Engineer: The target is a GST N-terminal domain-containing protein from Actinomycetota: MPKVVLYHAQGCHLCEKARAVLLETGQPFDEVDIAGDPQLEAAYREWLPVVEIDGERAFVYFVDPAAFRRKIAAQS

The starting antibody Fv, numbered sequentially along each chain, is: VH: QVQLVQSGAEVKKPGASVKVSCKAFGYSITNHIIHWVRQAPGQGLEWVGWIQGDNGDTNYAQKFQGRVTMTRDTSISTAYMELSRLRSDDTAVYYCARLSKLFSDKNIWGQGTMVTVSS VL: DIQMTQSPSSVSASVGDRVTIACRASESIYDYLNWYQQRPGKAPQLLIYAASKLGSGVPSRFSGSGSGTDFTLTINSLQPEDFATYYCQQNDNPPLTFGGGTKLEIK

A model of the two together, with the target as the first chain:
């Protein structure tokens, strides 16, 4: 089963949009709040939201549902 | 010190293709999105699309879908935009750019590449 | 696609004047709006990001305001080097569309 992680922060409008798309697909995913962690801030803040699939960056800023489903199918 | 340098001007006939390069100096494109924006003579700016430097994923404006292909070669820190089935209204200056929502010093534009399509 | 409507399309002004340029989005883009300045023959340069934040090295006579759908770029005390074309751009949703531009001319 592909591991999906959403990196986000409070007050991030685009993060809320990405979360909604992921929820609509029905694919389980973990969330990581980057706020206050220097390594996460440096790696993700500019790109938020970031969706990783099996540890690889798959989407930044927004998630296209059809593209997401294709990437999940390709990982399986 | 940090800059994007584009390939030189191109003159093409209708129906041909053009491939414009954009080389990053002073940093690696692997951690960035490279945008492509064009501007027809005397006209405004038009977003063509982007490519993610890390995985090569692209997002194209619908107007260009099916005619544009963006690629990159991370080993030489270079992004490319290829536009096919050229027509006269594709005549424009094509810019590559690194655009940031949060950090002003990470907004860098290439010098532009004039592509002229003439019958 | 989010349409960005800029007004006016051109404006004539004198050095020292206060100039205001408007940009309207067809739907809410929150504060995901940049302003660019483009001098003739040059690539665009960032002026304002996140609707109101001044770009690095940009003179304080430039300011941006607004959120949602209505945005304003203001130039206080216009200088000779400010004669250029100004573009807004939304970066909320692809395609990352630009406004039609506002040409600022002397006189």
């Amino acid at each position: 089963m592909p591991k999906v992680v959403l990196y986000h922060a409070q007050g991030c409008h685009l993060c809320e949009k990405a979360r909604a798309v992921l929820l609509e697909t029905g694919q389980p995913f973990d969330e990581v709040d980057i706020a206050g962690d220097p390594q996460l801030e440096a790696a993700y803040r500019e790109w938020l939201p970031v969706v990783e699939i099996d540890g690889e960056r798959a989407f930044v800023y927004f998630v296209d549902p059809a593209a997401f489903r294709r990437k999940i199918a390709a990982q399986s | 010190q940090v800059q994007l340098v584009q390939s030189g001007a191109e003159v093409k006939k209708p129906g041909a293709s053009v491939k414009v390069s954009c080389k990053a100096f002073g940093y690696s494109i692997t951690n960035h999105i490279i945008h492509w924006v064009r501007q027809a003579p005397g006209q405004g700016l038009e977003w063509v699309g982007w490519i993610q430097g890390d995985n090569g994923d692209t997002n194209y404006a619908q107007k260009f879908q099916g005619r544009v292909t963006m690629t990159r070669d991370t080993s030489i820190s270079t992004a490319y935009m290829e536009l096919s089935r050229l027509r006269s209204d594709d005549t424009a200056v094509y810019y590559c750019a690194r655009l940031s929502k949060l950090f002003s010093d990470k907004n860098i534009w290439g010098q532009g590449t004039m592509v002229t399509v003439s019958s | 696609d989010i349409q960005m409507t800029q007004s006016p399309s051109s404006v004539s002004a004198s050095v020292g004047d206060r100039v205001t340029i408007a940009c309207r989005a067809s739907e809410s883009i929150y504060d995901y709006l940049n302003w660019y300045q483009q001098r003739p023959g040059k690539a665009p340069q960032l002026l304002i990001y996140a609707a109101s934040k001044l770009g690095s090295g940009v003179p304080s006579r430039f300011s941006g305001s607004g959120s949602g759908t209505d945005f304003t770029l203001t130039i206080n005390s216009l200088q000779p080097e400010d004669f250029a074309t100004y573009y807004c751009q939304q970066n909320d949703n692809p395609p990352l569309t630009f406004g039609g531009g506002t040409k600022l001319e002397i006189k």

Analyst: Every structure and every effect on binding described here is computed rather than measured.

Engineer: The first variant is heavy-chain p.Ile33Phe/p.Asp57Glu/p.Asn59Asp. Ile33 rests against target Trp47, Val60 and Tyr61, Asp57 forms a salt bridge with target Lys71, and Asn59 has no stable contact. Do these changes help or hurt?

Analyst: They hurt predicted binding badly, so the starting design stays. The variant cannot be placed reliably on the target. Phenylalanine may be too bulky for the space isoleucine fills, but any of the three changes could be responsible.

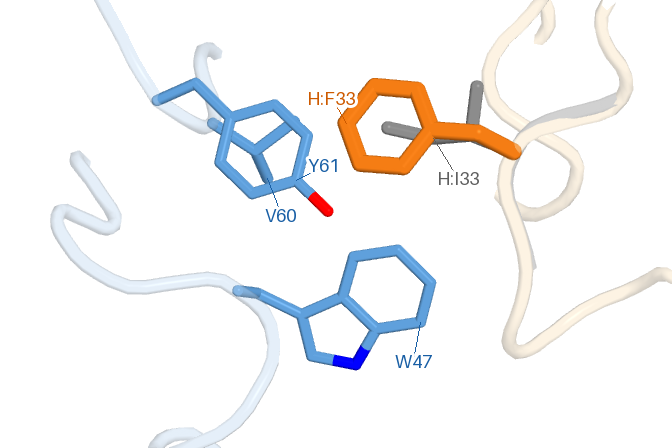
Heavy-chain p.Ile33Phe is overlaid on the earlier pose near target Trp47, Val60 and Tyr61, with the old side chain gray, the new one orange and target residues blue. The close-ups each come from a single predicted structure, whose polar contacts are dashed; the text counts only contacts that most of the models share.

Engineer: Heavy-chain Trp50, in CDR-H2, lies against target Tyr61 and Phe62. How does p.Trp50Val stack up against the best design so far?

Analyst: Behind it in predicted binding, with no dependable pose. Valine is probably too small to replace the broad ring that covers those two aromatic loop residues.

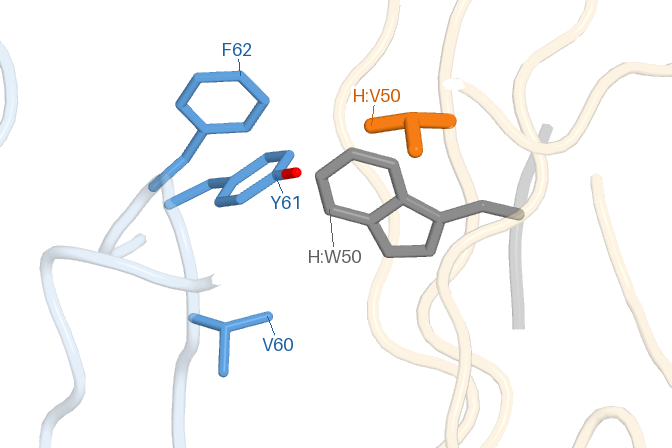
Heavy-chain p.Trp50Val is shown with target Val60, Tyr61 and Phe62.

Engineer: Light-chain Tyr30 touches target His13, and light-chain Pro94 touches target Phe62. Would light-chain p.Tyr30Arg/p.Pro94Tyr, together with heavy-chain p.Trp50Val, strengthen the grip?

Analyst: No, the modelled grip is far weaker, and the pose is again uncertain. The drop exceeds that of p.Trp50Val alone, suggesting that the light-chain pair adds harm, though their separate roles are unknown.

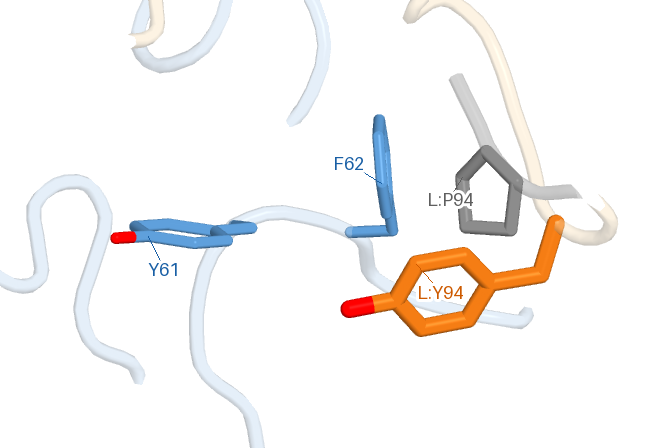
Light-chain p.Pro94Tyr is shown with target Tyr61 and Phe62.

Engineer: Take light-chain p.Pro94Leu alone, at that CDR-L3 contact with target Phe62. Is it enhancing, neutral or detrimental?

Analyst: Enhancing for predicted affinity, and it is carried forward. Leucine meets the same target Phe62, and its longer, flexible hydrophobic side chain may fit the ring more closely than proline does.

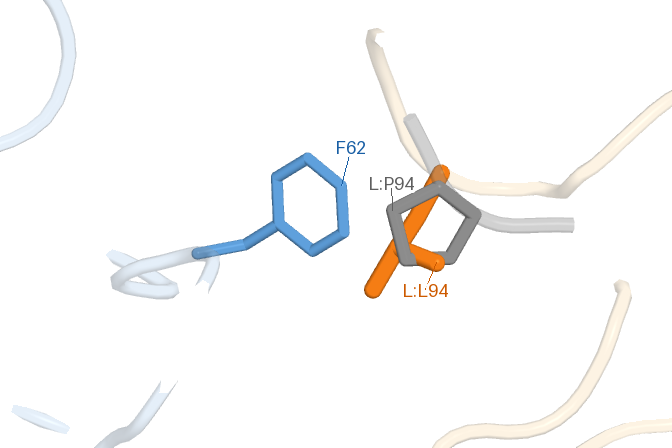
Light-chain p.Pro94Leu appears beside target Phe62.

Engineer: Heavy-chain Phe103, in CDR-H3, leans on target Glu46. What does p.Phe103Asn do to affinity?

Analyst: It leaves computed affinity about the same and is not kept. Asparagine only grazes target Glu46, and heavy-chain Lys106 loses its salt bridge to that residue. Neither contact seems essential in this setting.

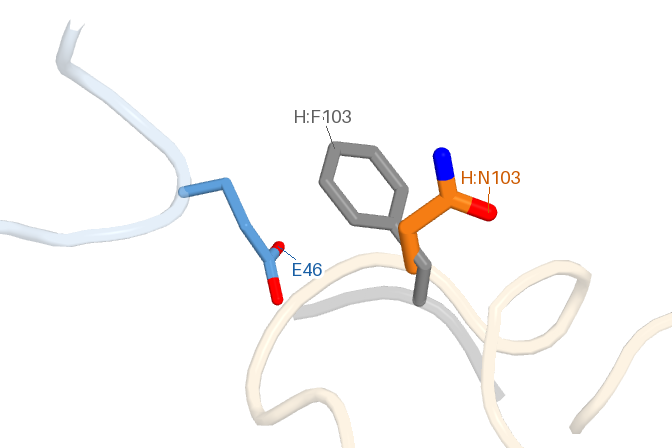
Heavy-chain p.Phe103Asn appears beside target Glu46.

Engineer: Next is heavy-chain p.Asp54Pro/p.Phe103Leu with light-chain p.Tyr30Leu. Asp54 brushes target Arg57, while Phe103 and Tyr30 contact target Glu46 and His13, respectively. Is binding gained or reduced?

Analyst: Reduced, in the prediction. Pro54 settles against target Arg57, Leu103 shifts to target Arg45, and Leu30 stays on target His13. Heavy-chain Asn55 gains a hydrogen bond to the backbone of target Ala58, while heavy-chain Lys106 loses its salt bridge. That bridge also disappears in the previous variant without evident cost, so the contacts offer no clear explanation.

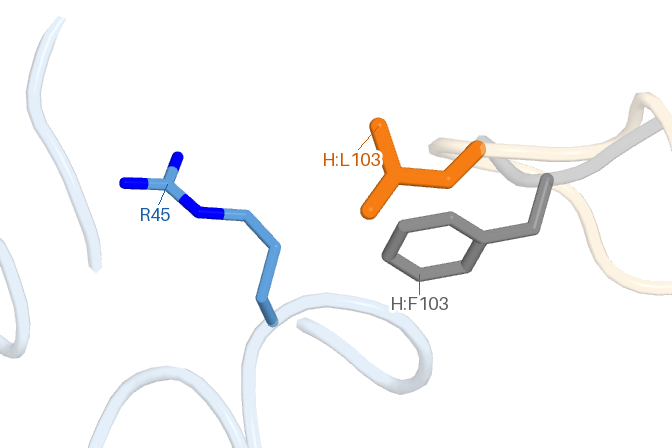
Heavy-chain p.Phe103Leu is shown near target Arg45, with the old binder overlaid on the new pose.

Engineer: In the best design so far, heavy-chain Asn55 of CDR-H2 only skims target Arg57 and Ala58. Does p.Asn55Tyr help or hurt?

Analyst: It hurts modelled binding. Tyrosine lies against target Ala58, but heavy-chain Ile33 loses contact with target Trp47. Fitting a large ring beside this target strand may shift the binder, so a new local contact need not improve the whole interface.

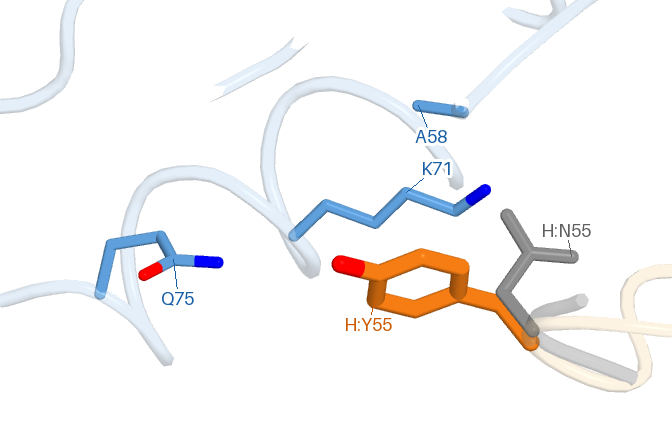
Heavy-chain p.Asn55Tyr is shown with target Ala58, Lys71 and Gln75, with the old binder overlaid on the new pose.

Engineer: Light-chain Asp92, in CDR-L3, hydrogen-bonds to target His13 and holds target Lys17 through a salt bridge and a backbone hydrogen bond. How does p.Asp92Tyr compare with the best design so far?

Analyst: Far ahead in predicted binding, and it is kept alongside light-chain Leu94. Tyrosine gives up the salt bridge and the bond to target His13, retains the backbone bond, and spreads across target His13, Leu14 and Lys17. Covering this helical surface probably outweighs the lost polar contacts, which must compete with water.

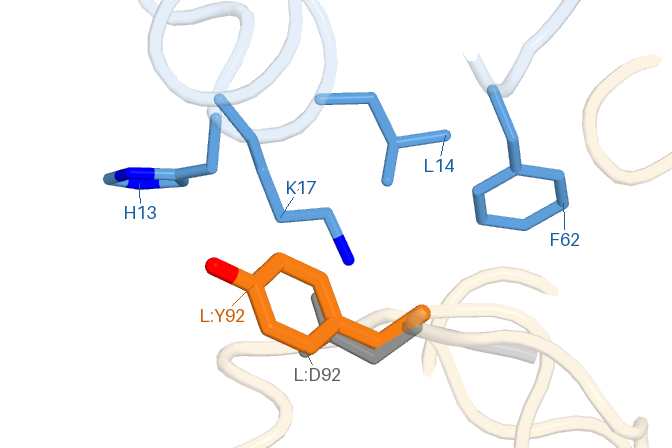
Light-chain p.Asp92Tyr is shown with target His13, Leu14, Lys17 and Phe62.

Engineer: Light-chain Tyr30, in CDR-L1, also sits against target His13. Would p.Tyr30Phe strengthen the grip?

Analyst: No, computed binding stays roughly where it was, and tyrosine remains. Phenylalanine makes the same contact, suggesting that the hydroxyl contributes little.

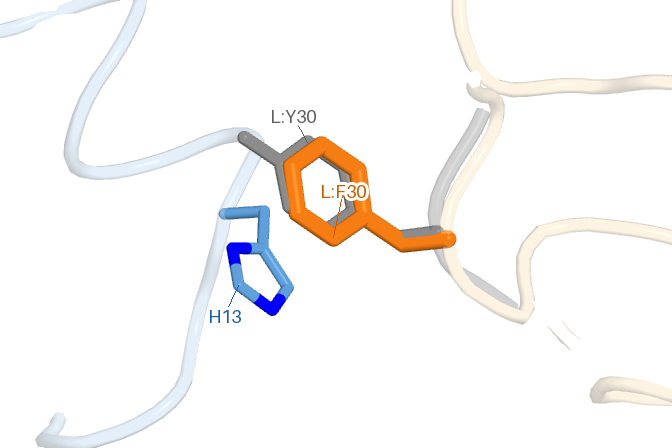
Light-chain p.Tyr30Phe appears beside target His13.

Engineer: Heavy-chain Ser100, in CDR-H3, hydrogen-bonds to target Glu46. How would you classify p.Ser100Pro?

Analyst: Detrimental to predicted affinity. Proline makes no lasting target contact. Heavy-chain Lys101 and Phe103 pick up target Trp47 and Arg45, respectively, while heavy-chain Ile33 loses Trp47. Proline removes the hydroxyl and restricts the backbone, so the cost may come from the missing bond, a reshaped loop or both.

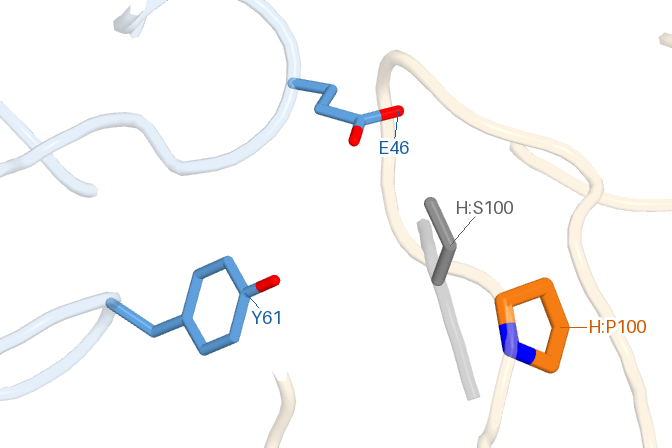
Heavy-chain p.Ser100Pro is shown with target Glu46 and Tyr61.

Engineer: Consider heavy-chain p.Asn55Gln/p.Asp57Glu/p.Lys101Val. Asn55 now hydrogen-bonds to the backbone of target Arg57, and Asp57 pairs with target Lys71. Lys101 touches target Leu14 and Tyr61 and bonds to the backbone of target Leu48. What happens to affinity?

Analyst: It is predicted to fall. Gln55 keeps the hydrogen bond, and Glu57 keeps the salt bridge while also resting against target Lys71. Val101 retains only target Tyr61. Its lost contacts could matter, as could the extra flexibility of the two longer side chains, but this variant cannot separate them.

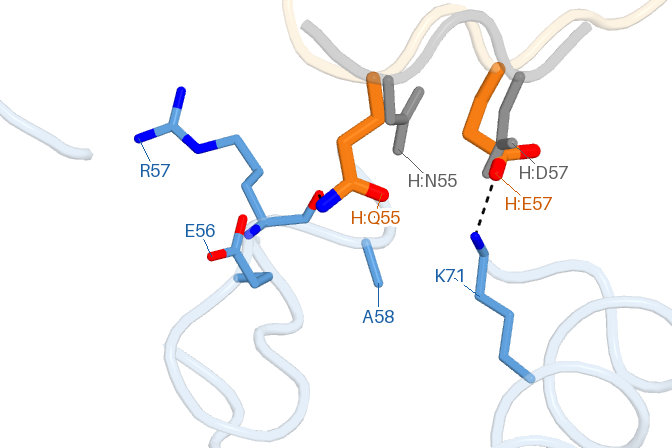
Heavy-chain p.Asn55Gln/p.Asp57Glu is shown with target Glu56, Arg57, Ala58 and Lys71.

Engineer: Is binding gained or reduced with heavy-chain p.Lys101Ser alone, replacing that lysine beside target Leu14, Leu48 and Tyr61?

Analyst: Neither; modelled binding is about level, and serine is not adopted. It touches target Tyr61 and hydrogen-bonds to the backbone of target Glu46. Heavy-chain Arg98 gains a salt bridge to that glutamate, heavy-chain Phe103 reaches target Cys12 and Arg45, and heavy-chain Ile33 loses target Trp47. The lysine appears replaceable, perhaps because its neighbours compensate.

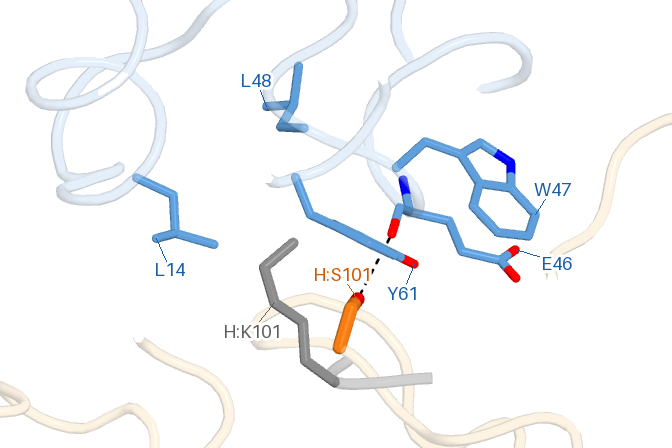
Heavy-chain p.Lys101Ser is shown with target Leu14, Glu46, Trp47, Leu48 and Tyr61.

Engineer: Light-chain Leu94 rests on target Phe62. How does p.Leu94Val stack up against the best design so far?

Analyst: Behind it in computed binding, so leucine stays. Valine still touches target Phe62 but, like proline, has less reach. A hydrophobic side chain probably needs enough length to fit well here.

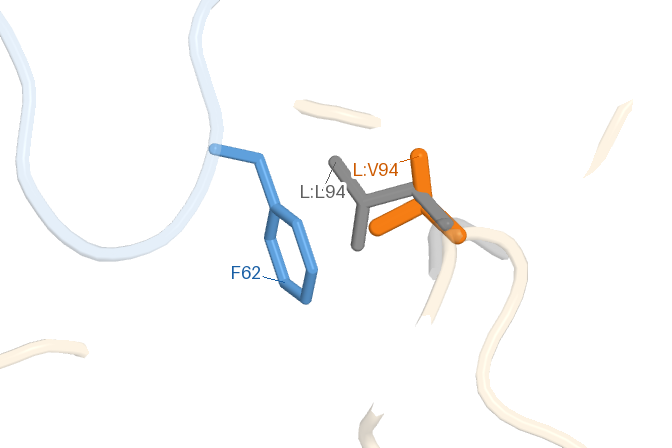
Light-chain p.Leu94Val appears beside target Phe62.

Engineer: Heavy-chain Asn31 and His32, in CDR-H1, hardly reach target Trp47. Light-chain Tyr32 lies against target His13 and Leu14 and hydrogen-bonds to their backbone. Would heavy-chain p.Asn31Arg/p.His32Trp with light-chain p.Tyr32Phe tighten the grip?

Analyst: No, predicted binding stays about the same, and the variant is set aside. Trp32 contacts target Trp47. Arg31 touches target Arg57 and makes a backbone hydrogen bond with it, but brings two positive charges together. Phe32 keeps the packing without the hydrogen bonds, while heavy-chain Lys101 and Leu102 gain backbone bonds to target Glu46. The gains and losses may cancel.

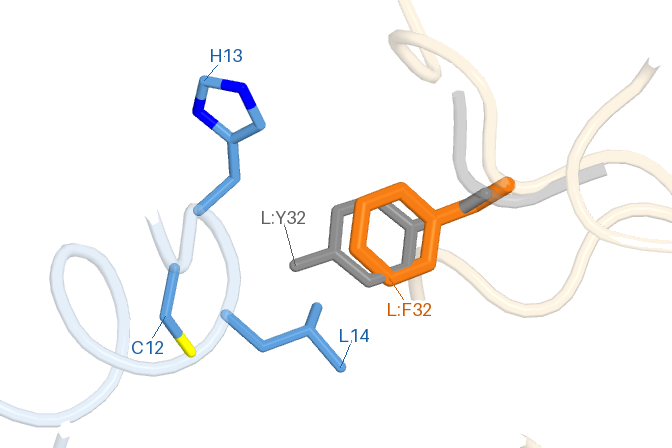
Light-chain p.Tyr32Phe is shown with target Cys12, His13 and Leu14.

Engineer: Now take heavy-chain p.Asn31Arg/p.Lys101Ile/p.Leu102Arg. Asn31 grazes target Trp47, Lys101 contacts target Leu14, Leu48 and Tyr61, and Leu102 lies against target Arg45 and Glu46. Is this enhancing, neutral or detrimental?

Analyst: Enhancing for predicted affinity, and all three are kept. Ile101 sits on target Tyr61, while Arg31 only brushes target Trp47 and Arg57, and Arg102 scarcely reaches target Gly11. Heavy-chain Arg98 gains a salt bridge with target Glu46, and heavy-chain Phe103 meets target Cys12 and Arg45. CDR-H3 may be better seated, but those gains also accompany the neutral p.Lys101Ser, so they do not fully explain the result, and no single change earns the credit.

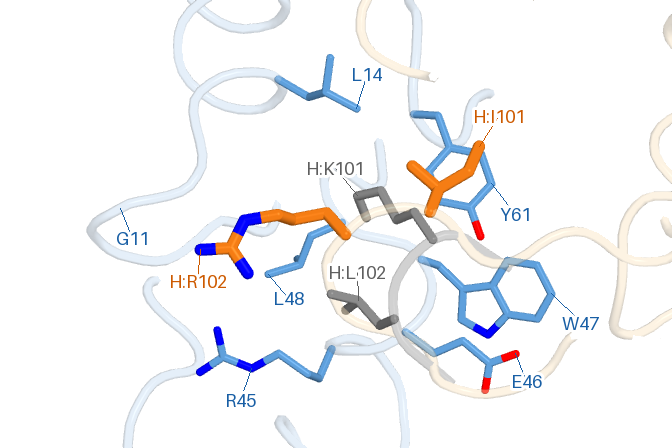
Heavy-chain p.Lys101Ile/p.Leu102Arg is shown with target residues including Gly11, Arg45, Glu46 and Tyr61.

Engineer: Which design is best overall?

Analyst: The one combining heavy-chain p.Asn31Arg/p.Lys101Ile/p.Leu102Arg with light-chain p.Asp92Tyr/p.Pro94Leu. Its predicted binding is far better than the starting design's, and its interface is modelled with confidence. Its sequence is: VH: QVQLVQSGAEVKKPGASVKVSCKAFGYSITRHIIHWVRQAPGQGLEWVGWIQGDNGDTNYAQKFQGRVTMTRDTSISTAYMELSRLRSDDTAVYYCARLSIRFSDKNIWGQGTMVTVSS VL: DIQMTQSPSSVSASVGDRVTIACRASESIYDYLNWYQQRPGKAPQLLIYAASKLGSGVPSRFSGSGSGTDFTLTINSLQPEDFATYYCQQNYNLPLTFGGGTKLEIK

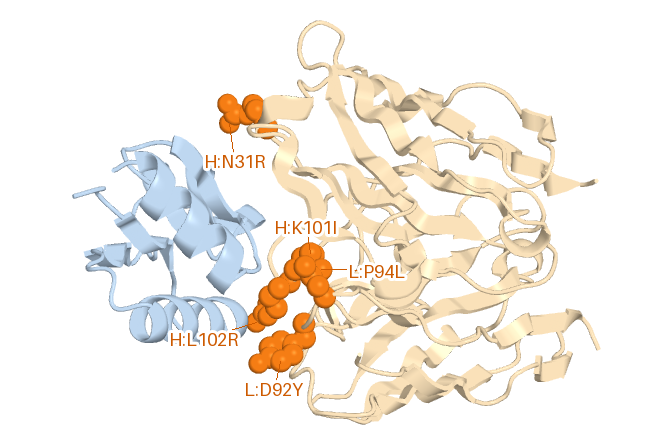
The whole final complex shows the target in pale blue, the binder in pale orange and side chains that differ from the start as orange spheres.

Engineer: What does this target want from a binder?

Analyst: The predictions favor well-fitted aromatic and hydrophobic side chains on two patches. The target helix bearing His13, Leu14 and Lys17 suits light-chain Tyr92, supported by light-chain Tyr32 and either tyrosine or phenylalanine at light-chain position 30. Target Val60, Tyr61 and Phe62 suit heavy-chain Ile33, the broad ring of heavy-chain Trp50 and the reach of light-chain Leu94. Heavy-chain position 101 also meets target Tyr61 and needs no positive charge.

Around these patches, the favored design pairs heavy-chain Asp57 with target Lys71 and heavy-chain Arg98 with target Glu46, while heavy-chain Asn55 and light-chain Asn93 supply hydrogen bonds. The predictions argue against shrinking heavy-chain Trp50 or light-chain Leu94 to valine, placing a bulky ring at heavy-chain position 55, or putting proline at heavy-chain position 100.